# Fitting a nanobody to a nucleotidyl transferase surface

This site mixes acidic side chains with exposed aromatic and aliphatic ones, so a binder must cover greasy surface without stranding charges that water would otherwise solvate. The target is a polymerase nucleotidyl transferase domain-containing protein from Rhodospirillales, and the binder is a nanobody.

Target sequence: MNHGLTPSHITIIADVLAPFALQIERVGLFGSRATGTQKPGSDIDLVLYGPLTEAMVDRLWTRFTESLLPVSVDVVAYALIQWPALQRHIDSTMLPLLSQQDLIRLGQKAA

Starting nanobody: QVQLVESGGGLVQAGGSLRLSCAASGSLADMHSVGWYRQAPGKQREVVATSYYNGITRYADSVKGRFTISRDNDKNTVDLQMNNLKPEDTADYYCRAKRLLEDGGSFSYWGQGTQVTVSS

Co-folded model of the target and the binder:
């Protein structure tokens, strides 16, 4: 629906994710931005699909904290979810944000 | 509804330590994450440390090795032990708890903040 992210925000997200683009099959939103119930200061809650390791997620979390995004970013790897309630939440609400092709295409422009 | 109240802030000399505590009026056990944020004058609010539902903790690079977050779901508290404090750590510190809702949204509870000043 309306996730409240600008094209500039989406570009920053893609730039942060670009080093791992080949391991990210697709990127989705969950939480308030996936349902259109966000406030301006709400987190960006990202779920990443693909063969990601916990080390990759930790690195991405750090890269997001160092980015120019004005709000906090929460990064979850779908394959690593251990909490059934989180998995159900994501499965019922996920809003597609970026494909692997989008990440590769945007990463080439940033290069 | 959950209310969060921070305590433990104050003035401390560089190199010193402080322990911040966040007391919740309700259960923290069902929260996706509970953590500490800070905002220095003229800067954006930034994450300091977060404890996730699965026991994973994450720290901003600027505080790794110096700060430790601990969560006690039985007491409904989340504490931040801050060691080897630097003037750059001067900020208002906020406790935050984030709940994922069954309707697909999320909700965050924020404390009012506690001020930490580190003098050189």
């Amino acid at each position: 629906m309306n996730h409240g992210l600008t094209p500039s925000h989406i570009t920053i997200i893609a730039d942060v994710l670009a080093p791992f683009a080949l391991q990210i099959e697709r990127v989705g939103l969950f939480g308030s931005r996936a349902t259109g119930t966000q406030k301006p200061g709400s987190d960006i809650d990202l779920v990443l699909y693909g063969p990601l390791t916990e080390a990759m997620v930790d690195r991405l979390w750090t890269r997001f904290t160092e980015s120019l995004l004005p709000v906090s970013v929460d990064v979850v790897a779908y394959a690593l979810i251990q909490w059934p309630a989180l998995q159900r939440h994501i499965d019922s609400t996920m809003l597609p944000l970026l494909s692997q092709q989008d990440l590769i295409r945007l990463g080439q422009k940033a290069a | 509804q959950v209310q969060l109240v921070e305590s433990g802030g104050g003035l401390v000399q560089a190199g010193g330590s402080l322990r911040l505590s966040c007391a919740a009026s309700g259960s923290l056990a069902d929260m996706h994450s509970v953590g500490w944020y800070r905002q220095a004058p003229g800067k954006q609010r930034e994450v300091v440390a977060t404890s996730y539902y699965n026991g994973i903790t994450r720290y901003a690079d600027s505080v790794k090795g110096r700060f430790t977050i601990s969560r006690d779901n039985d007491k409904n508290t989340v504490d931040l032990q801050m060691n080897n404090l630097k003037p750059e750590d001067t900020a208002d510190y906020y406790c935050r708890a984030k709940r994922l809702l069954e309707d697909g949204g999320s909700f965050s509870y924020w404390g009012q903040g506690t001020q930490v000043t580190v003098s050189s």

Residues are numbered sequentially along each chain, without an antibody numbering scheme. Every structure here is a model, and computation, not experiment, decides whether a swap strengthens binding, weakens it or leaves it alone. Each variant is built from and compared with the best design so far, called the parent sequence.

## 1. What does H32Y do in CDR1?

H32Y is favored by the calculation and becomes the parent sequence. The binder's histidine hydrogen-bonds to target D74, whereas tyrosine packs against target D74, V76, W83 and L86. The larger ring probably helps by covering this mostly nonpolar patch. In CDR2, binder Y52 also settles against target D74, and binder I56 against target E54.

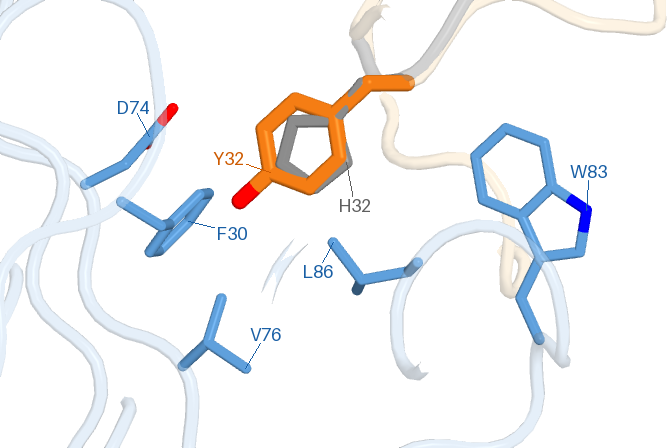
H32Y is shown near target D74, V76, W83 and L86, with the old side chain in gray, the new one in orange and target residues in blue. The close-ups each come from a single predicted structure, whose polar contacts are dashed; the discussion ignores those that don't recur across predictions.

## 2. How do Y53L and R58K fare in CDR2?

The calculation disfavors the pair, so the parent stays. Binder Y53 lies against target W83 and L86, but leucine reaches only W83. Lysine at binder position 58 preserves the salt bridge to target D58 and the packing on target W61. Elsewhere, binder Y32 gains a hydrogen bond to target D74, while packing is lost at target V76, E54 and F30. Thinner nonpolar coverage may be the cost, though neither swap is tested alone.

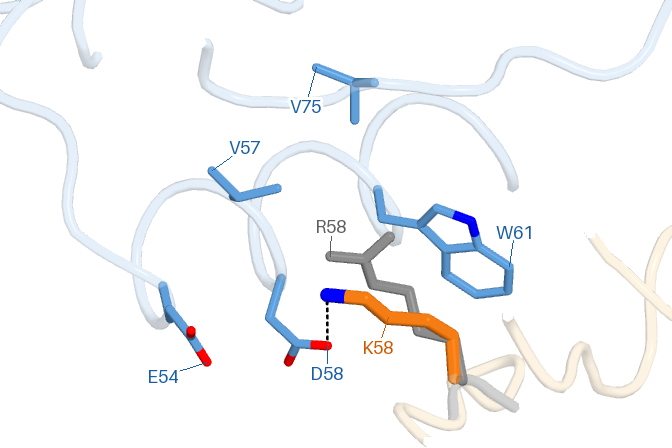
R58K is shown with target E54, V57, D58, W61 and V75.

## 3. What follows from D30I and Y32I in CDR1?

This variant is disfavored and set aside. Binder position 30 only grazes target W83 with either side chain. I32 still meets target W83 and L86 but gives up D74 and V76, and the packing gained by binder Y52 and I56 disappears. A new hydrogen bond from binder Y53 to the backbone of target Q82 does not compensate. Isoleucine's shorter reach at position 32 is the likelier cause.

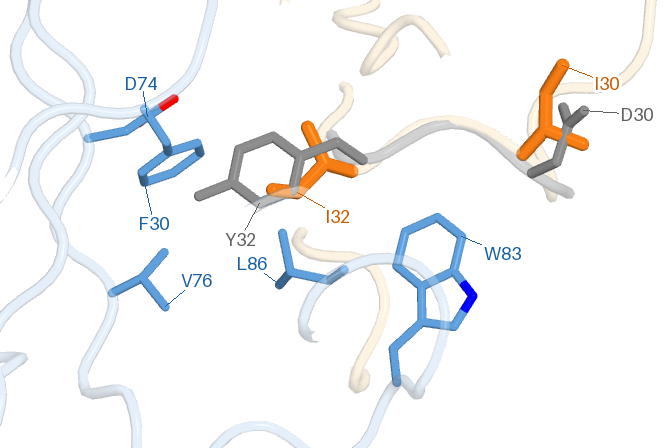
Y32I and D30I are shown with target F30, D74, V76, W83 and L86.

## 4. What happens with G105L in CDR3?

The calculation favors G105L, which joins H32Y in the parent sequence. The binder's glycine skims target G31, S32, T35, T37 and H89, and leucine merely brushes H89, so direct contact does not explain the gain. However, binder Y53 now packs against target Q82 and hydrogen-bonds to its backbone, while binder E102 rests on target A85. Replacing a flexible glycine may steady the loop.

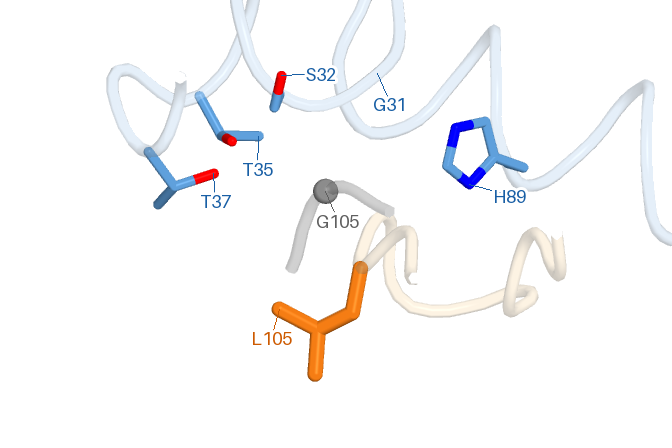
G105L is shown with target G31, S32, T35, T37 and H89.

## 5. Does the charge reversal R99E matter?

R99E is neither favored nor disfavored, and the parent keeps arginine. Neither side chain makes a lasting target contact from this CDR3 position. Even beside an acidic surface, a charge seems to matter little when it has no partner.

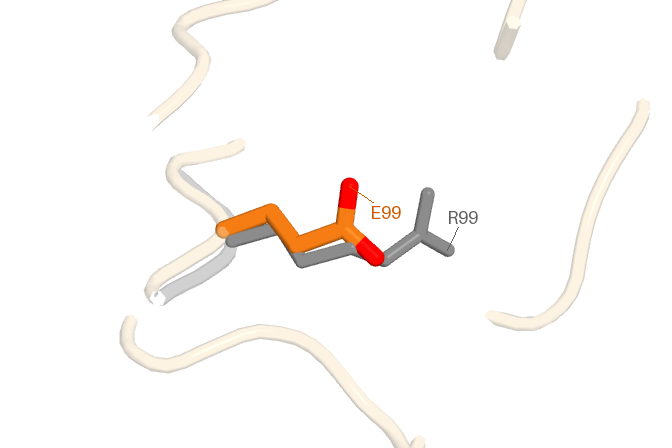
R99E is shown with no target residue close enough to draw.

## 6. What do K98N and L101W do in CDR3?

Together they are strongly disfavored and are dropped. Binder K98 forms salt bridges with target D43 and D45, whereas the shorter, neutral asparagine finds no steady partner. W101 retains the backbone hydrogen bond that binder L101 makes to target H89. Losing the positive charge at this acidic cluster is the evident suspect, although the bulky tryptophan may contribute.

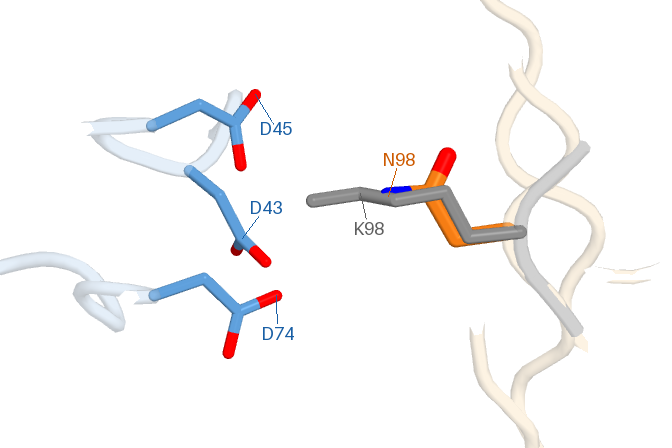
K98N is shown with target D43, D45 and D74.

## 7. How does I56F fare alongside D103G?

The calculation strongly disfavors this combination, leaving the parent unchanged. In CDR2, binder I56 packs against target E54, but phenylalanine only grazes target D58. In CDR3, binder position 103 hardly meets target S92 before or after. Binder R58 also loses its salt bridge to target E54, and binder E102 leaves target A85. The ring may fit poorly, or glycine may loosen CDR3; this variant cannot separate the two.

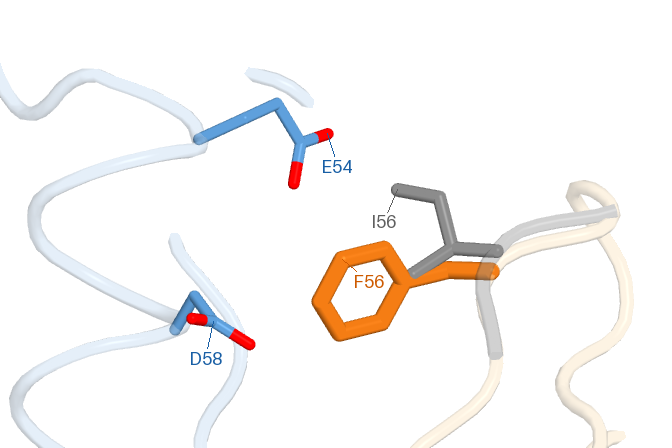
I56F is shown with target E54 and D58.

## 8. What is the effect of L101V?

L101V is disfavored by the calculation and is not kept. The backbone hydrogen bond to target H89 survives, as it does with tryptophan, but neighboring binder E102 loses its packing on target A85. The side chain at 101 may therefore help position this stretch of CDR3, with leucine suiting it better than valine, which branches next to the backbone.

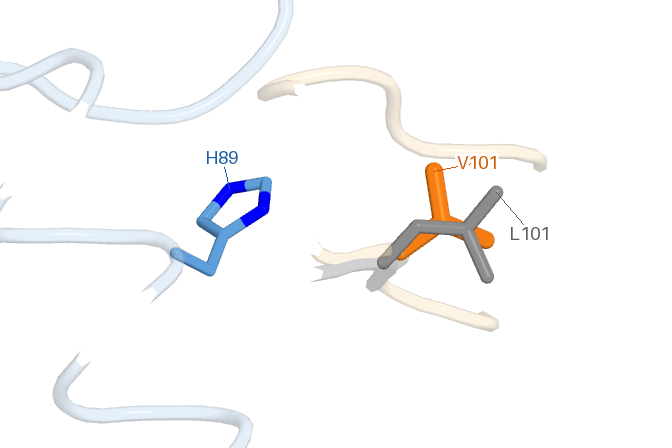
L101V is shown with target H89.

## 9. What comes of N54R with R58S?

This CDR2 pair is strongly disfavored and discarded. In the parent, binder N54 just brushes target Q82, while binder R58 bridges to target E54 and D58 and lies against W61. The variant yields no reliable bound arrangement, so its contacts cannot be read. Serine has neither arginine's charge nor its length, a plausible cause, but N54R may share the blame.

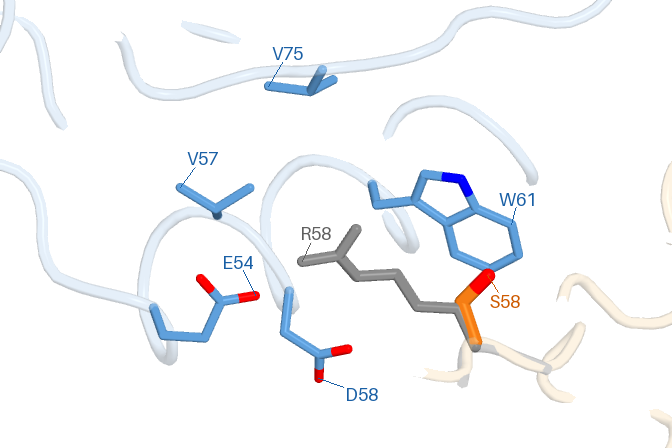
R58S is shown with target E54, V57, D58, W61 and V75, with the variant laid onto the earlier design's pose.

## 10. How are Y52F and L100I judged?

The calculation disfavors them, and the parent stands. In CDR2, binder Y52 hydrogen-bonds to target W61 and D74 and packs on D74; phenylalanine, lacking the hydroxyl, only packs on W61. In CDR3, I100 meets target H89 as leucine does, but binder L101 loses its backbone hydrogen bond to that histidine. Binder Y32 gains contact with target W83. Lost hydrogen bonding in either loop could account for the result.

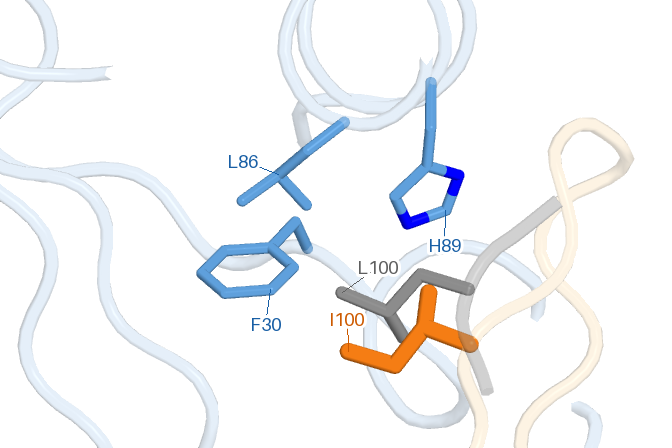
L100I is shown with target F30, L86 and H89.

## 11. What happens when Y32D accompanies E102Y?

The variant is strongly disfavored and goes no further. In the parent, binder Y32 hydrogen-bonds to target D74 and covers D74, V76 and L86. Binder E102 packs against target A85 and R88 and forms a salt bridge with R88. No dependable complex emerges after the swaps. Aspartate would bring a negative charge toward target D74 and its nonpolar neighbors, while tyrosine cannot replace the salt bridge, so both may hurt.

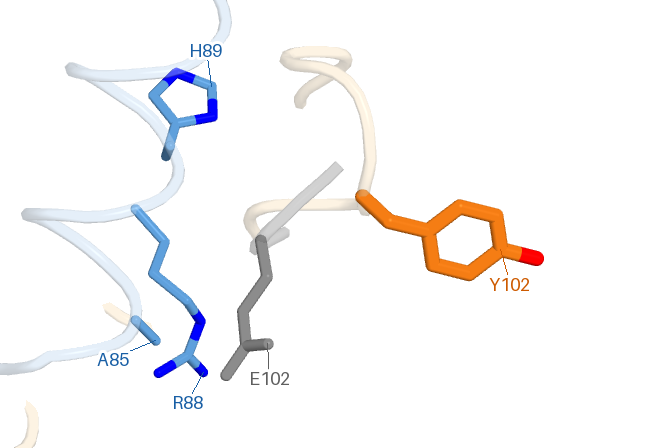
E102Y is shown with target A85, R88 and H89.

## 12. What do I56R and E102M bring?

They are strongly disfavored by the calculation, so neither is retained. Where binder I56 packs on target E54, arginine bridges to E54 and D58 and lies against W61. However, binder M102 keeps only the packing on target R88, losing the salt bridge and the A85 contact. Binder Y52 trades its hydrogen bond to target W61 for packing, and binder Y53 lets go of target Q82. The new salt bridges apparently cannot repay these losses.

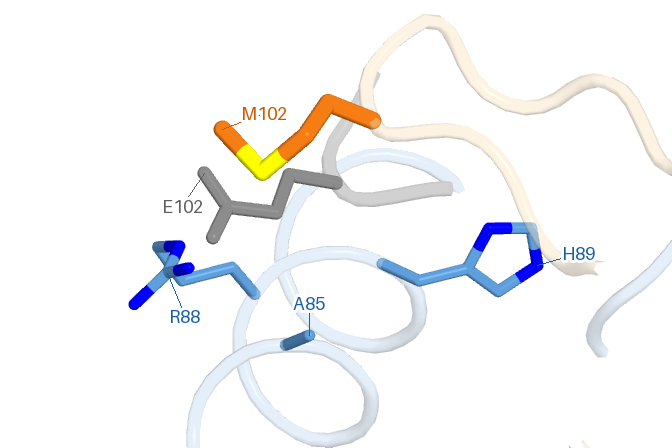
E102M is shown with target A85, R88 and H89.

## 13. Do D30F and Y59I change anything?

The calculation rates this variant about level with the parent, which stays. Binder position 30 in CDR1 still only skims target W83, and position 59 in CDR2 only skims target W61. Hydrophobic side chains seem to earn little when they sit at the rim without packing.

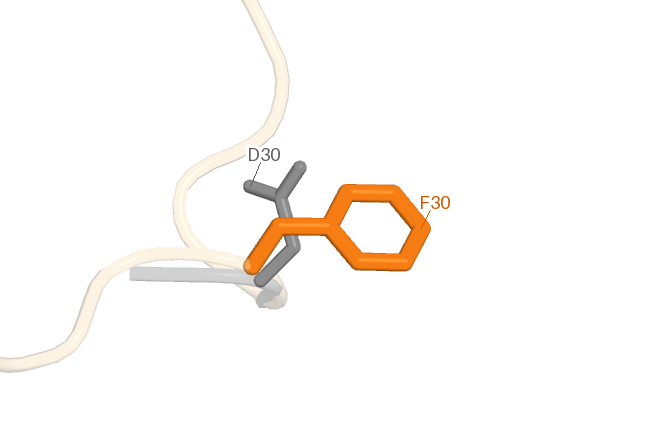
D30F is shown with no target residue near enough to draw.

## 14. And what about D30G?

D30G makes no appreciable difference and is not adopted. Glycine, like aspartate, makes only glancing contact with target W83. Binder position 30 thus appears tolerant, which supports the inference that Y32I causes the setback in variant 3.

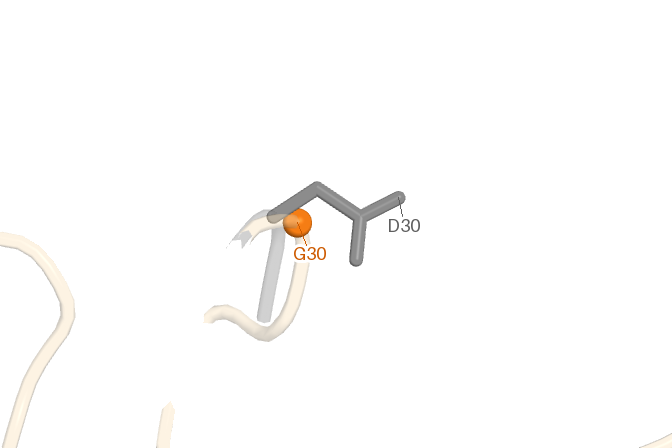
D30G is shown without target residues, as none lies close enough.

## 15. How do T50P and L100Y fare together?

The pair is favored by the calculation and enters the parent sequence. In CDR2, binder T50 hardly reaches target W61, whereas proline packs against it. In CDR3, binder L100 rests on target H89, but tyrosine also contacts target F30, G31, D45 and L86 and hydrogen-bonds to D45. A ring tipped with a hydroxyl plausibly suits this partly greasy, partly acidic patch. The gain comes despite binder Y52 losing its hydrogen bond to target D74, and cannot be assigned to either swap alone.

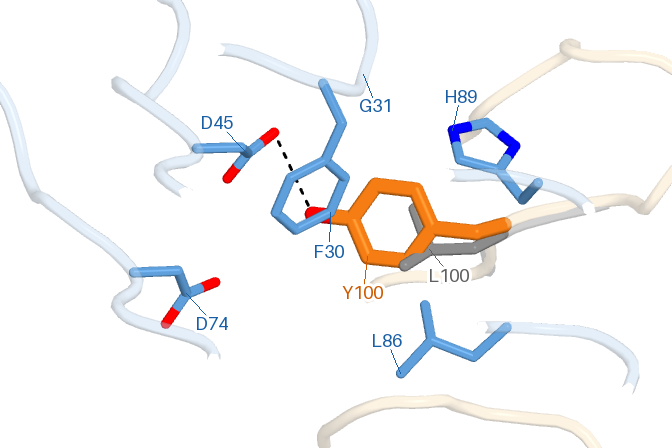
L100Y is shown with target F30, G31, D45, D74, L86 and H89.

## 16. What does N54R do on its own?

The calculation disfavors N54R, and the parent keeps asparagine. The binder's arginine turns a glancing contact with target Q82 into packing and a hydrogen bond, and adds a salt bridge to target E54. Yet binder I56 and R58 both lose their hold on that glutamate. The newcomer seems to compete for a partner already in use, which could also contribute in variant 9.

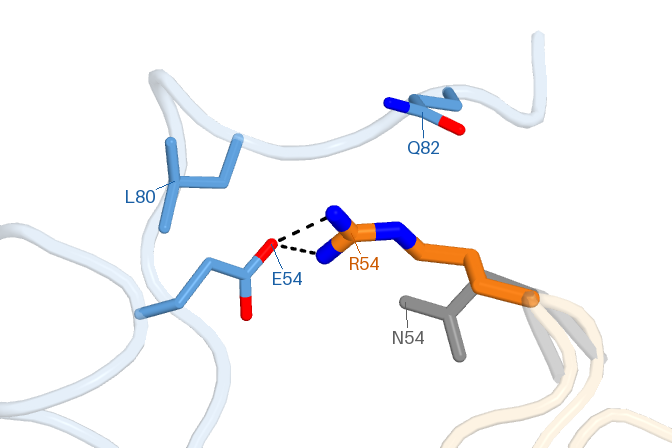
N54R is shown with target E54, L80 and Q82.

## What this target wants from a binder

The best design is variant 15, carrying H32Y, T50P, L100Y and G105L. The calculation strongly favors it over the start, and its modelled interface is confident.

Final nanobody: QVQLVESGGGLVQAGGSLRLSCAASGSLADMYSVGWYRQAPGKQREVVAPSYYNGITRYADSVKGRFTISRDNDKNTVDLQMNNLKPEDTADYYCRAKRYLEDGLSFSYWGQGTQVTVSS

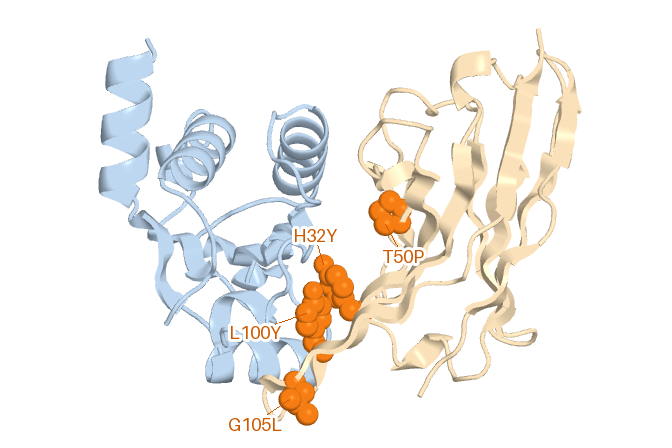
The whole final complex is shown with the target in pale blue, the binder in pale orange and the side chains that differ from the start as orange spheres.

The predictions favor tyrosines where nonpolar and polar groups meet. Binder Y32 covers target V76 and L86, Y53 covers target Q82, W83 and L86, and Y100 reaches from target F30 and D45 to H89. Target W61 takes a hydrogen bond from binder Y52 and packing from binder V47, P50 and R58.

They also favor long, well-placed charges: binder R96 at target D43, K98 at target D43, D45 and D74, R58 at target E54 and D58, and E102 at target R88. Aliphatic side chains suit the supporting positions, with binder I56 against target E54 and leucines at binder 101 and 105. Binder positions 30, 59 and 99 appear tolerant.

The predictions argue against shrinking binder Y32, removing the hydroxyl of Y52, neutralizing K98, R58 or E102, and crowding target E54 with another arginine, though much of this evidence comes from paired swaps. On this surface, a new contact is expected to strengthen binding only if it is worth more than those it displaces.